# A nanobody against a helical face of kynureninase

The starting design is a nanobody that lies across a helical face of kynureninase from Gammaproteobacteria. All structures and binding outcomes described here are computed predictions, not measurements.

Target sequence: MEVGVELQASADMTKVRDKSRRLGELFIQLVETHCEGMGFALASPRDAERRGSQVSFTHEHAYPIMQALIARNIIGDFRAPDILRFGFAPLYVRHVDIWDTVQALADIMTTGEWDKPQYKQRSAVT

Starting nanobody: DVQLVESGGGLVQPGGSLRLSCAASESNFSKYIFAWYRQGPGEQRELVAVILPNDMELYADSVKGRFTISRDNAKNMVYLLMSNLRPEDTAVYYCNRALGRPWGQGTQVTVSS

A model of the two together, with the target as the first chain:
Amino acid sequence: MEVGVELQASADMTKVRDKSRRLGELFIQLVETHCEGMGFALASPRDAERRGSQVSFTHEHAYPIMQALIARNIIGDFRAPDILRFGFAPLYVRHVDIWDTVQALADIMTTGEWDKPQYKQRSAVT
Amino acid sequence: DVQLVESGGGLVQPGGSLRLSCAASESNFSKYIFAWYRQGPGEQRELVAVILPNDMELYADSVKGRFTISRDNAKNMVYLLMSNLRPEDTAVYYCNRALGRPWGQGTQVTVSS
């Protein structure tokens, strides 16, 4: 579409918001289908308008799972007591990063990697 | 077992169009995310387009505005309509459900004058 500078700038902002919504939806659906039965539950609003740019899932072993992800250079955040939170900006350089994240999550669960002692260490300072 | 058969590739001139097809033997086809990928000579396989169960579409920047992904849940088919083709689009094109294995044989697209 050939548009003026003003209309093109408005369209660019709309496309950025659309991309953010679509990548979040992609991530949610990949986790729910590829990691089905592994104990993850969506903690963010399913409605993209209410969700913002981050997606959270609950898991009873969220902390060691997140530590295992971080050890694989997949950056997310743990929120006590049981939340894994993923920001979209670092995750959405390419679709491959979303694929890699969800595959790593599934691998961590199926191999039991999250259960390693180094990933369960929370407080070492007294 | 999931089997994927890509078809519709061929030799086309720059500016031309092709429609690729992907037949998937999948009992729950309508609930899966499908994607088209491509791999040029000596390159890594790269994502081209994604279609979600709710028909939401995602595209690589290099093909946005030129390629259209679609699905037909009644026929278990995924399509990629490619228009305004360029020599850089020359590759083997693969479809798969997201994170799916194994890969099919793919279909060759060659854009050459």

Numbering runs sequentially along each chain, not by an antibody scheme, and mutations always refer to the binder. In CDR2, binder L52, P53, M56 and L58 cover target R22, E25, L26 and Q29, while the backbone of binder E57 hydrogen-bonds to target R22. CDR1 sets I33 against target L26, Q29 and L30. Target W99 meets binder Y37, V50, A98 and L99, and framework residue L47 rests against target H95.

## CDR3 and the flanks of CDR2

The first round tests R97K, at a CDR3 arginine with no lasting hold on the target. Once it is introduced, the predicted interaction persists essentially unaltered. The lysine also stays clear of the target, and the starting design is retained.

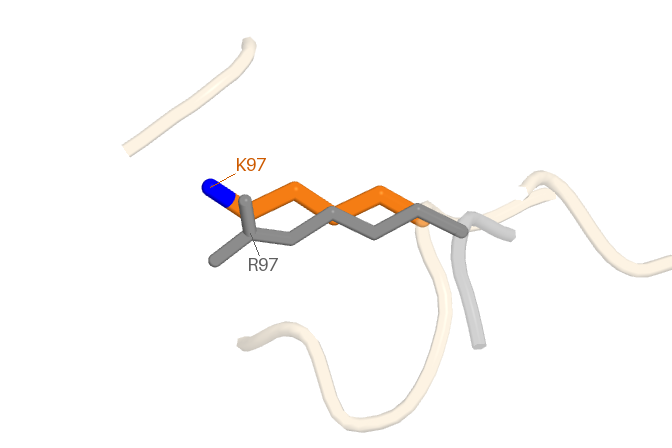
R97K, with no target residue near enough to draw; close-ups show the old side chain in gray, the new in orange and target residues in blue. These views use one predicted model apiece and draw its polar contacts as dashes; a bond that most other predictions lack is treated as absent in the text.

The next round combines P53K/L99F. Binder P53 lies against target Q29, and binder L99 sits among target L30, H34, W99, V102 and Q103. With both mutations, the complex is predicted to be far more stable, and this becomes the best design so far. Binder K53 hydrogen-bonds to target T33 and, through its backbone, to target Q29, which also gains a bond from binder N54. The phenylalanine keeps the leucine's neighbours and plausibly fills this largely hydrophobic pocket better, although the round cannot divide the credit.

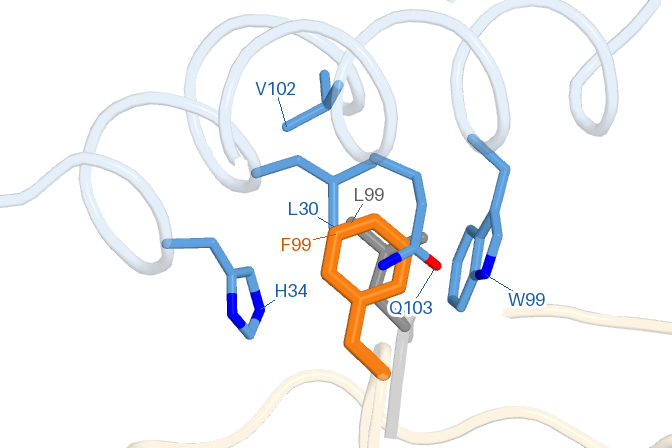
L99F among target L30, H34, W99, V102 and Q103.

Y59V/A98P replaces a tyrosine whose backbone bonds to target H95 and an alanine touching target H34 and W99. Modelling suggests poorer binding, so the pair is dropped. The proline adds contact with target L30 and a backbone bond to target H34, but the valine only grazes target H95, and binder K53 loses target T33. The lost bonds may outweigh the gains.

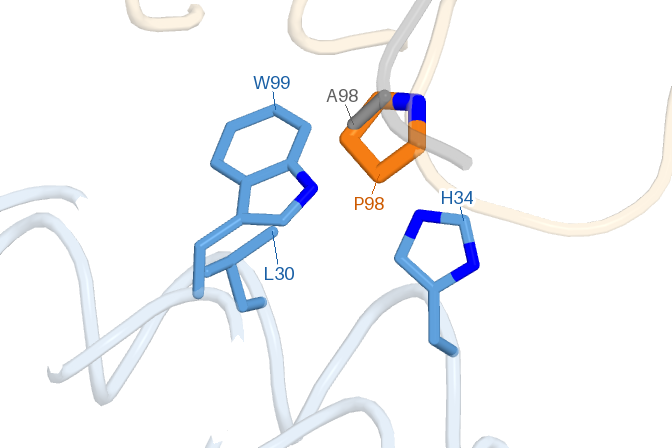
A98P beside target L30, H34 and W99.

## CDR2 and the neighbouring strands

N54Y/L58S alters the asparagine bonded to target Q29 and a leucine nestled against target R22, L23, L26 and H95. Once both are introduced, the predicted interaction weakens greatly, and the pair is discarded. No reliable placement of the binder emerges, so contacts offer no explanation. Losing either the hydrogen bond or the hydrophobic cover could be responsible.

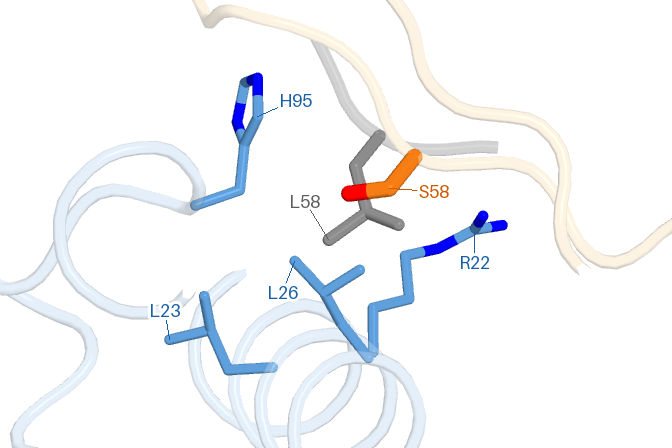
L58S, with target R22, L23, L26 and H95.

L58F changes that same leucine alone. Assuming the binder acquires it, the complex is expected to be more stable, and the mutation joins the best design so far. The ring contacts target R22, L26 and H95, though not L23, while binder I33 and L47 lose touch with target W99 and H95, respectively. A broad, flat side chain probably suits this patch of arginine, leucine and histidine.

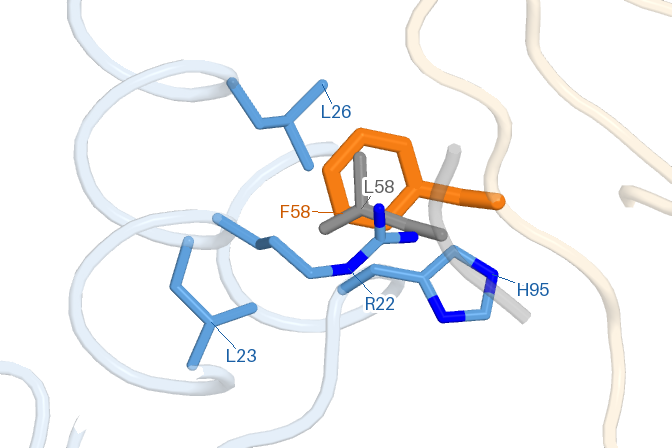
L58F beside target R22, L23, L26 and H95.

A35S/R97K pairs a change at the CDR1 alanine touching target W99 with one at the unengaged arginine. The calculation suggests unchanged binding, and neither is kept. The serine still meets target W99, binder Y37 gains contact and a hydrogen bond with that tryptophan, and the lysine brushes target H34. These additions bring no evident benefit.

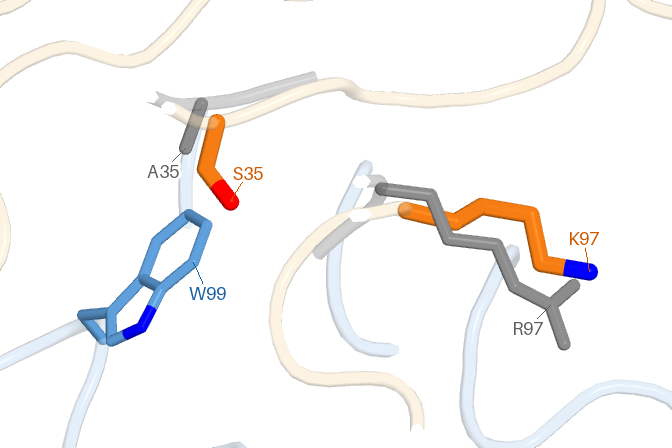
A35S/R97K, with target W99.

In N54F/F58V, the mutated residues are the asparagine bonded to target Q29 and the ring spanning target R22, L26 and H95. With these in place, the modelled interaction weakens sharply, and the pair is set aside. Binder F54 only skims target Q29, binder V58 reaches just H95, and binder L52 loses target E25. As with N54Y/L58S, a lost bond coincides with a smaller residue at 58, so their effects cannot be separated.

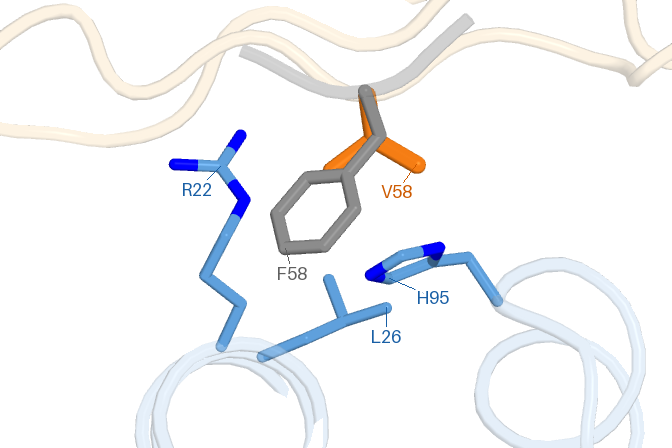
F58V, with target R22, L26 and H95.

## The surface around target L26 and L30

I33W enlarges the CDR1 residue lying against target Q29 and L30. The resulting complex is predicted to be far less stable, and isoleucine stays. The model finds no convincing arrangement of the pair of proteins; one inference is that an indole needs more room than this site offers.

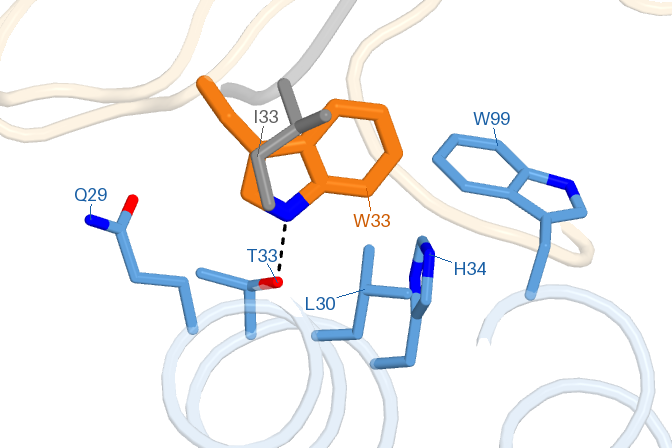
I33W near target Q29, L30, T33, H34 and W99.

V50F/M56V changes a CDR2 valine touching target W99 and a methionine lying along target R22 and E25. Scoring the pair suggests much poorer binding, so it is not adopted. The phenylalanine additionally reaches target L26 and H95, whereas the new valine scarcely meets target R22. Crowding at 50 or lost reach at 56 could each account for this.

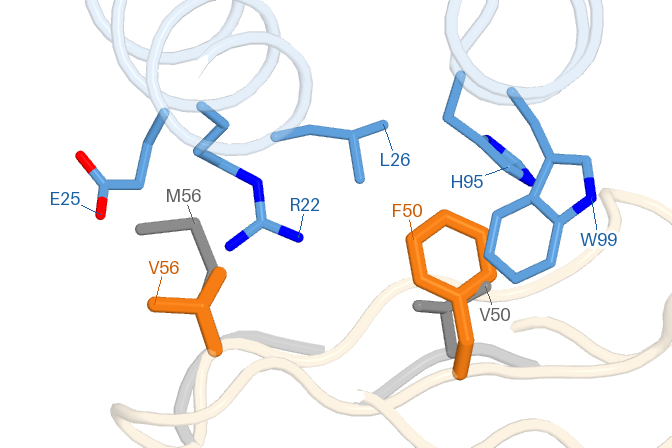
V50F/M56V, with target R22, E25, L26, H95 and W99.

I33R/Y59D puts charges in place of the isoleucine beside target Q29 and L30 and a tyrosine now only brushing target H95. Once they are introduced, the predicted interaction is far weaker, and both are abandoned. No dependable bound structure results. Arginine, like tryptophan, may be too large for position 33, but the aspartate could also contribute.

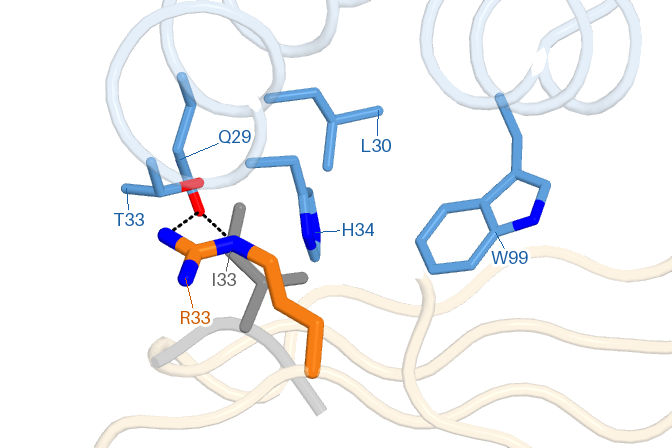
I33R near target Q29, L30, T33, H34 and W99.

## Around target H34 and W99

The next round tests A35S alone, at the alanine against target W99. With it, the complex is expected to be about as stable as before, and alanine remains. Binder Y37 again engages target W99, but the bonds from binder K53 to target T33 and from binder A98 to target H34 disappear. Gains and losses may cancel.

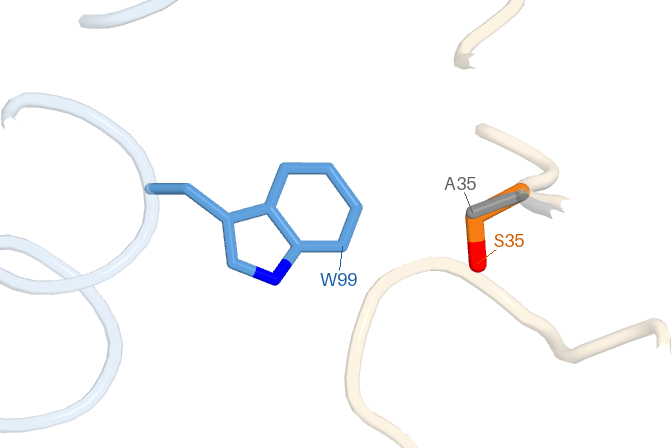
A35S beside target W99.

A98S/F99S alters CDR3, where the alanine touches target H34 and W99 and bonds to H34 through its backbone, and the phenylalanine occupies the pocket between target L30 and V102. The model suggests poorer binding, and the pair is dropped. Binder S99 hydrogen-bonds to target H34 and Q103 but gives up target L30, W99 and V102. Binder S98 hardly reaches target H34, and binder K53 loses target T33. The new polar bonds seem unable to replace buried hydrophobic surface.

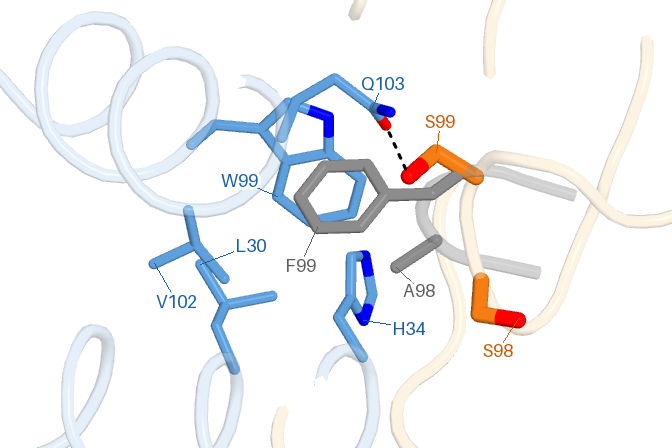
A98S/F99S, with target L30, H34, W99, V102 and Q103.

R97K is then tested in the current background, where the arginine still has no stable partner on the target. The predicted interaction persists unaltered, and arginine is kept. The lysine likewise finds no partner, consistent with a position outside the interface.

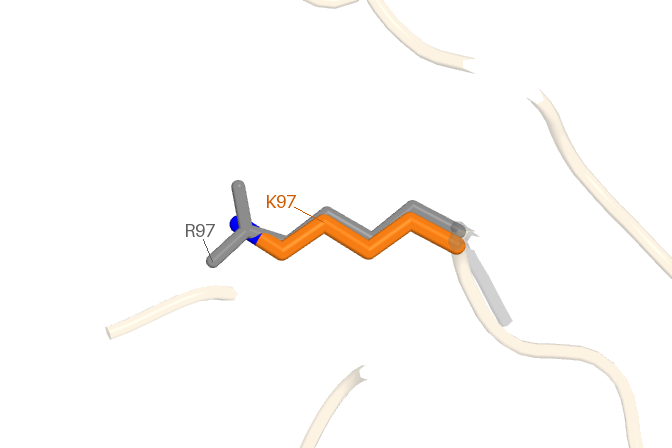
R97K, with no target residue close enough to draw.

A35S/A98G changes both alanines that touch target W99, the latter also contacting and bonding to target H34. Assuming the binder acquires both, the complex is expected to be more stable, and this becomes the best design so far. Binder S35 and Y37 engage target W99, while binder K53 loses its bond to target T33. The glycine makes only faint contact, and the backbone bond to target H34 now comes from binder F99. Since A35S alone was neutral, the gain probably needs the glycine, perhaps together with the serine. Its flexibility may let the neighbouring ring settle more closely.

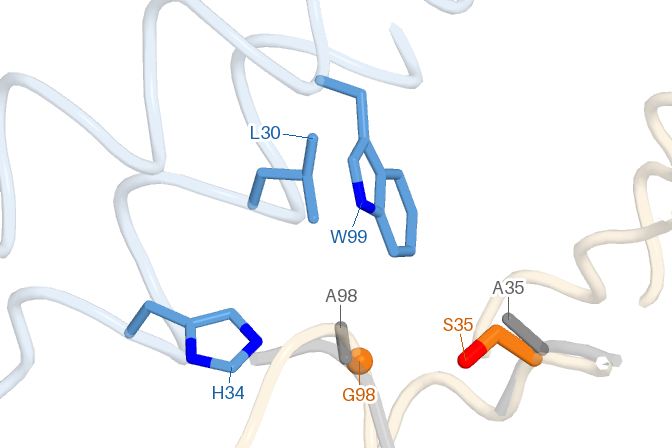
A35S/A98G beside target L30, H34 and W99.

## From target L26 to the CDR3 pocket

L52M/Y59W replaces the leucine against target E25, L26 and Q29 and the tyrosine grazing target H95. Evaluating the pair suggests much poorer binding, so neither is carried forward. The methionine trades target E25 for L30, and the tryptophan finds no lasting contact. Binder I33 shifts from target Q29 and L30 to T33, and binder F58 reaches target W99 while binder Y37 loses its packing there. The changes hint at a disturbed fit across the interface.

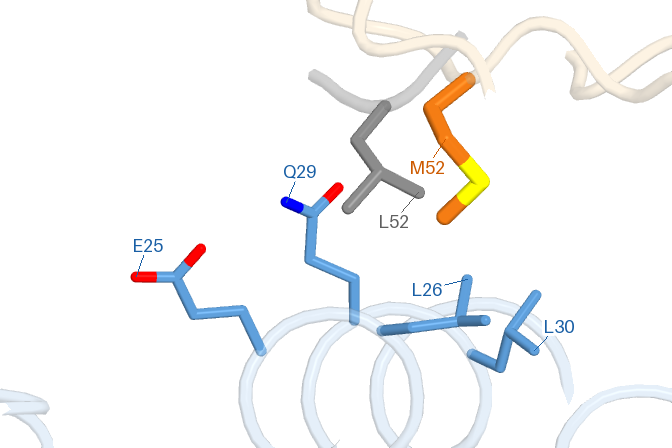
L52M, with target E25, L26, Q29 and L30.

S35Y/G98T enlarges the serine beside target W99 and the glycine that skims target H34 and W99. Once both are introduced, the predicted interaction weakens, and they are discarded. The tyrosine contacts target L30, H34 and W99 and bonds to H34, which the threonine only brushes. Binder K53 and N54 gain bonds to target T33 and E25. However, binder V50 loses target W99, and binder F99 loses target L30 and its bond to H34, suggesting that added bulk displaces better contacts.

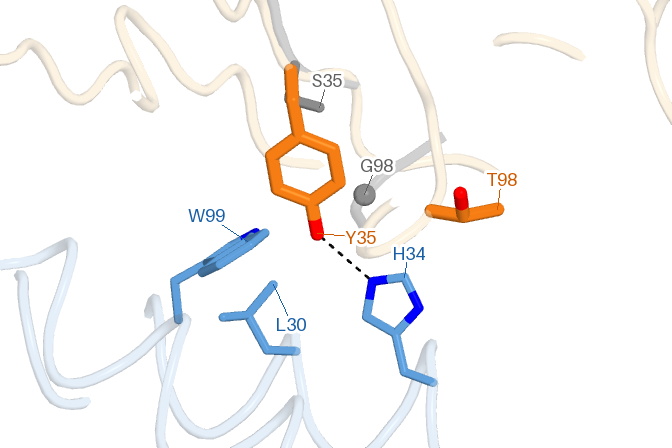
S35Y/G98T beside target L30, H34 and W99.

S35W changes only the serine next to target W99. The complex is predicted to be far less stable, so serine stays. The indole meets target H34 and W99, but binder F99 loses target L30, A106 and its bond to H34. A large residue here appears to push the phenylalanine partly out of its pocket.

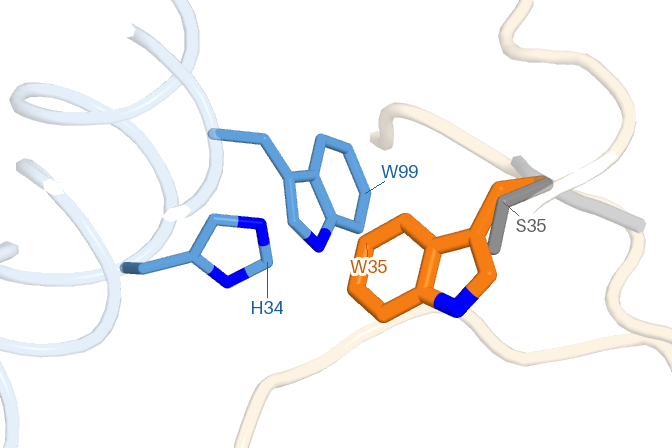
S35W beside target H34 and W99.

S35G instead removes the side chain that touches target W99. Modelling suggests poorer binding, and the mutation is not kept. The glycine has no consistent contact, binder Y37 loses its packing against target W99, and binder F99 loses target A106 and its bond to H34. A small side chain at 35 seems to support these neighbours.

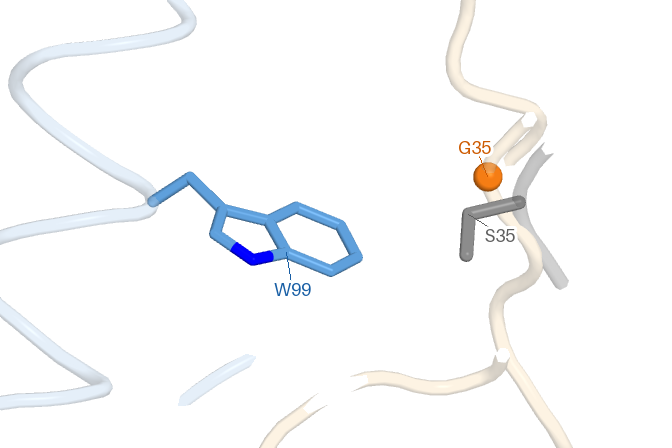
S35G, with target W99.

F99L restores the original leucine where the ring contacts target L30, H34, W99, V102, Q103 and A106. With it, the predicted interaction weakens, and phenylalanine is retained. Leucine keeps the backbone bond to target H34 and most of the pocket, but falls short of target A106. This isolated comparison supports the idea that the larger ring fills the pocket better.

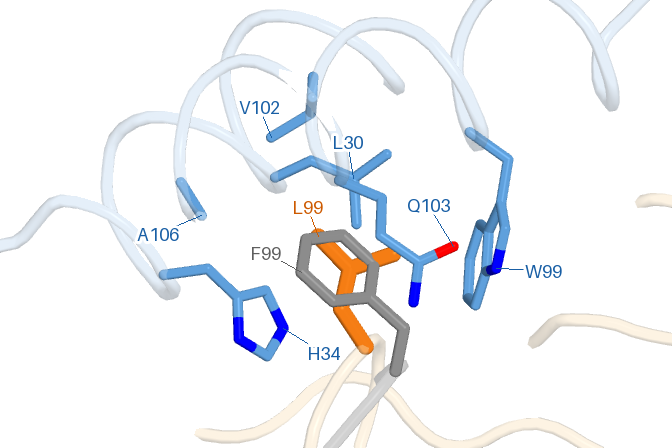
F99L among target L30, H34, W99, V102, Q103 and A106.

## What the target asks of a binder

The best design overall carries A35S/P53K/L58F/A98G/L99F. It is predicted to bind far better than the start, with a confidently modelled interface that also includes a salt bridge from binder K31 to target E36.

Final nanobody: DVQLVESGGGLVQPGGSLRLSCAASESNFSKYIFSWYRQGPGEQRELVAVILKNDMEFYADSVKGRFTISRDNAKNMVYLLMSNLRPEDTAVYYCNRGFGRPWGQGTQVTVSS

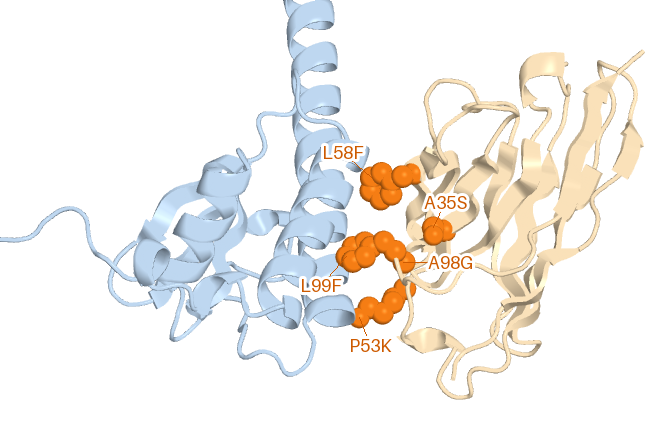
The final complex, with the target in pale blue, the binder in pale orange and side chains that differ from the start as orange spheres.

The predictions favor phenylalanine at two binder positions: 99, in the pocket lined by target L30, H34, W99, V102, Q103 and A106, and 58, over target R22, L26 and H95. Between them, target W99 is best met by serine or alanine at 35, supported by binder Y37 and V50. Glycine at 98 is favored alongside S35, and compact I33 suits target Q29 and L30.

Along the edge, the favored design keeps binder L52 and M56 against the helix bearing target E25, with binder K53 and N54 bonded to target Q29, although these residues were only varied in pairs of mutations. Position 97 accepts arginine or lysine equally. The predictions argue against bulk at 33 or 35, glycine at 35, and smaller side chains at 58 or 99. Extra contacts or hydrogen bonds are not expected to help when they come at the cost of these hydrophobic anchors.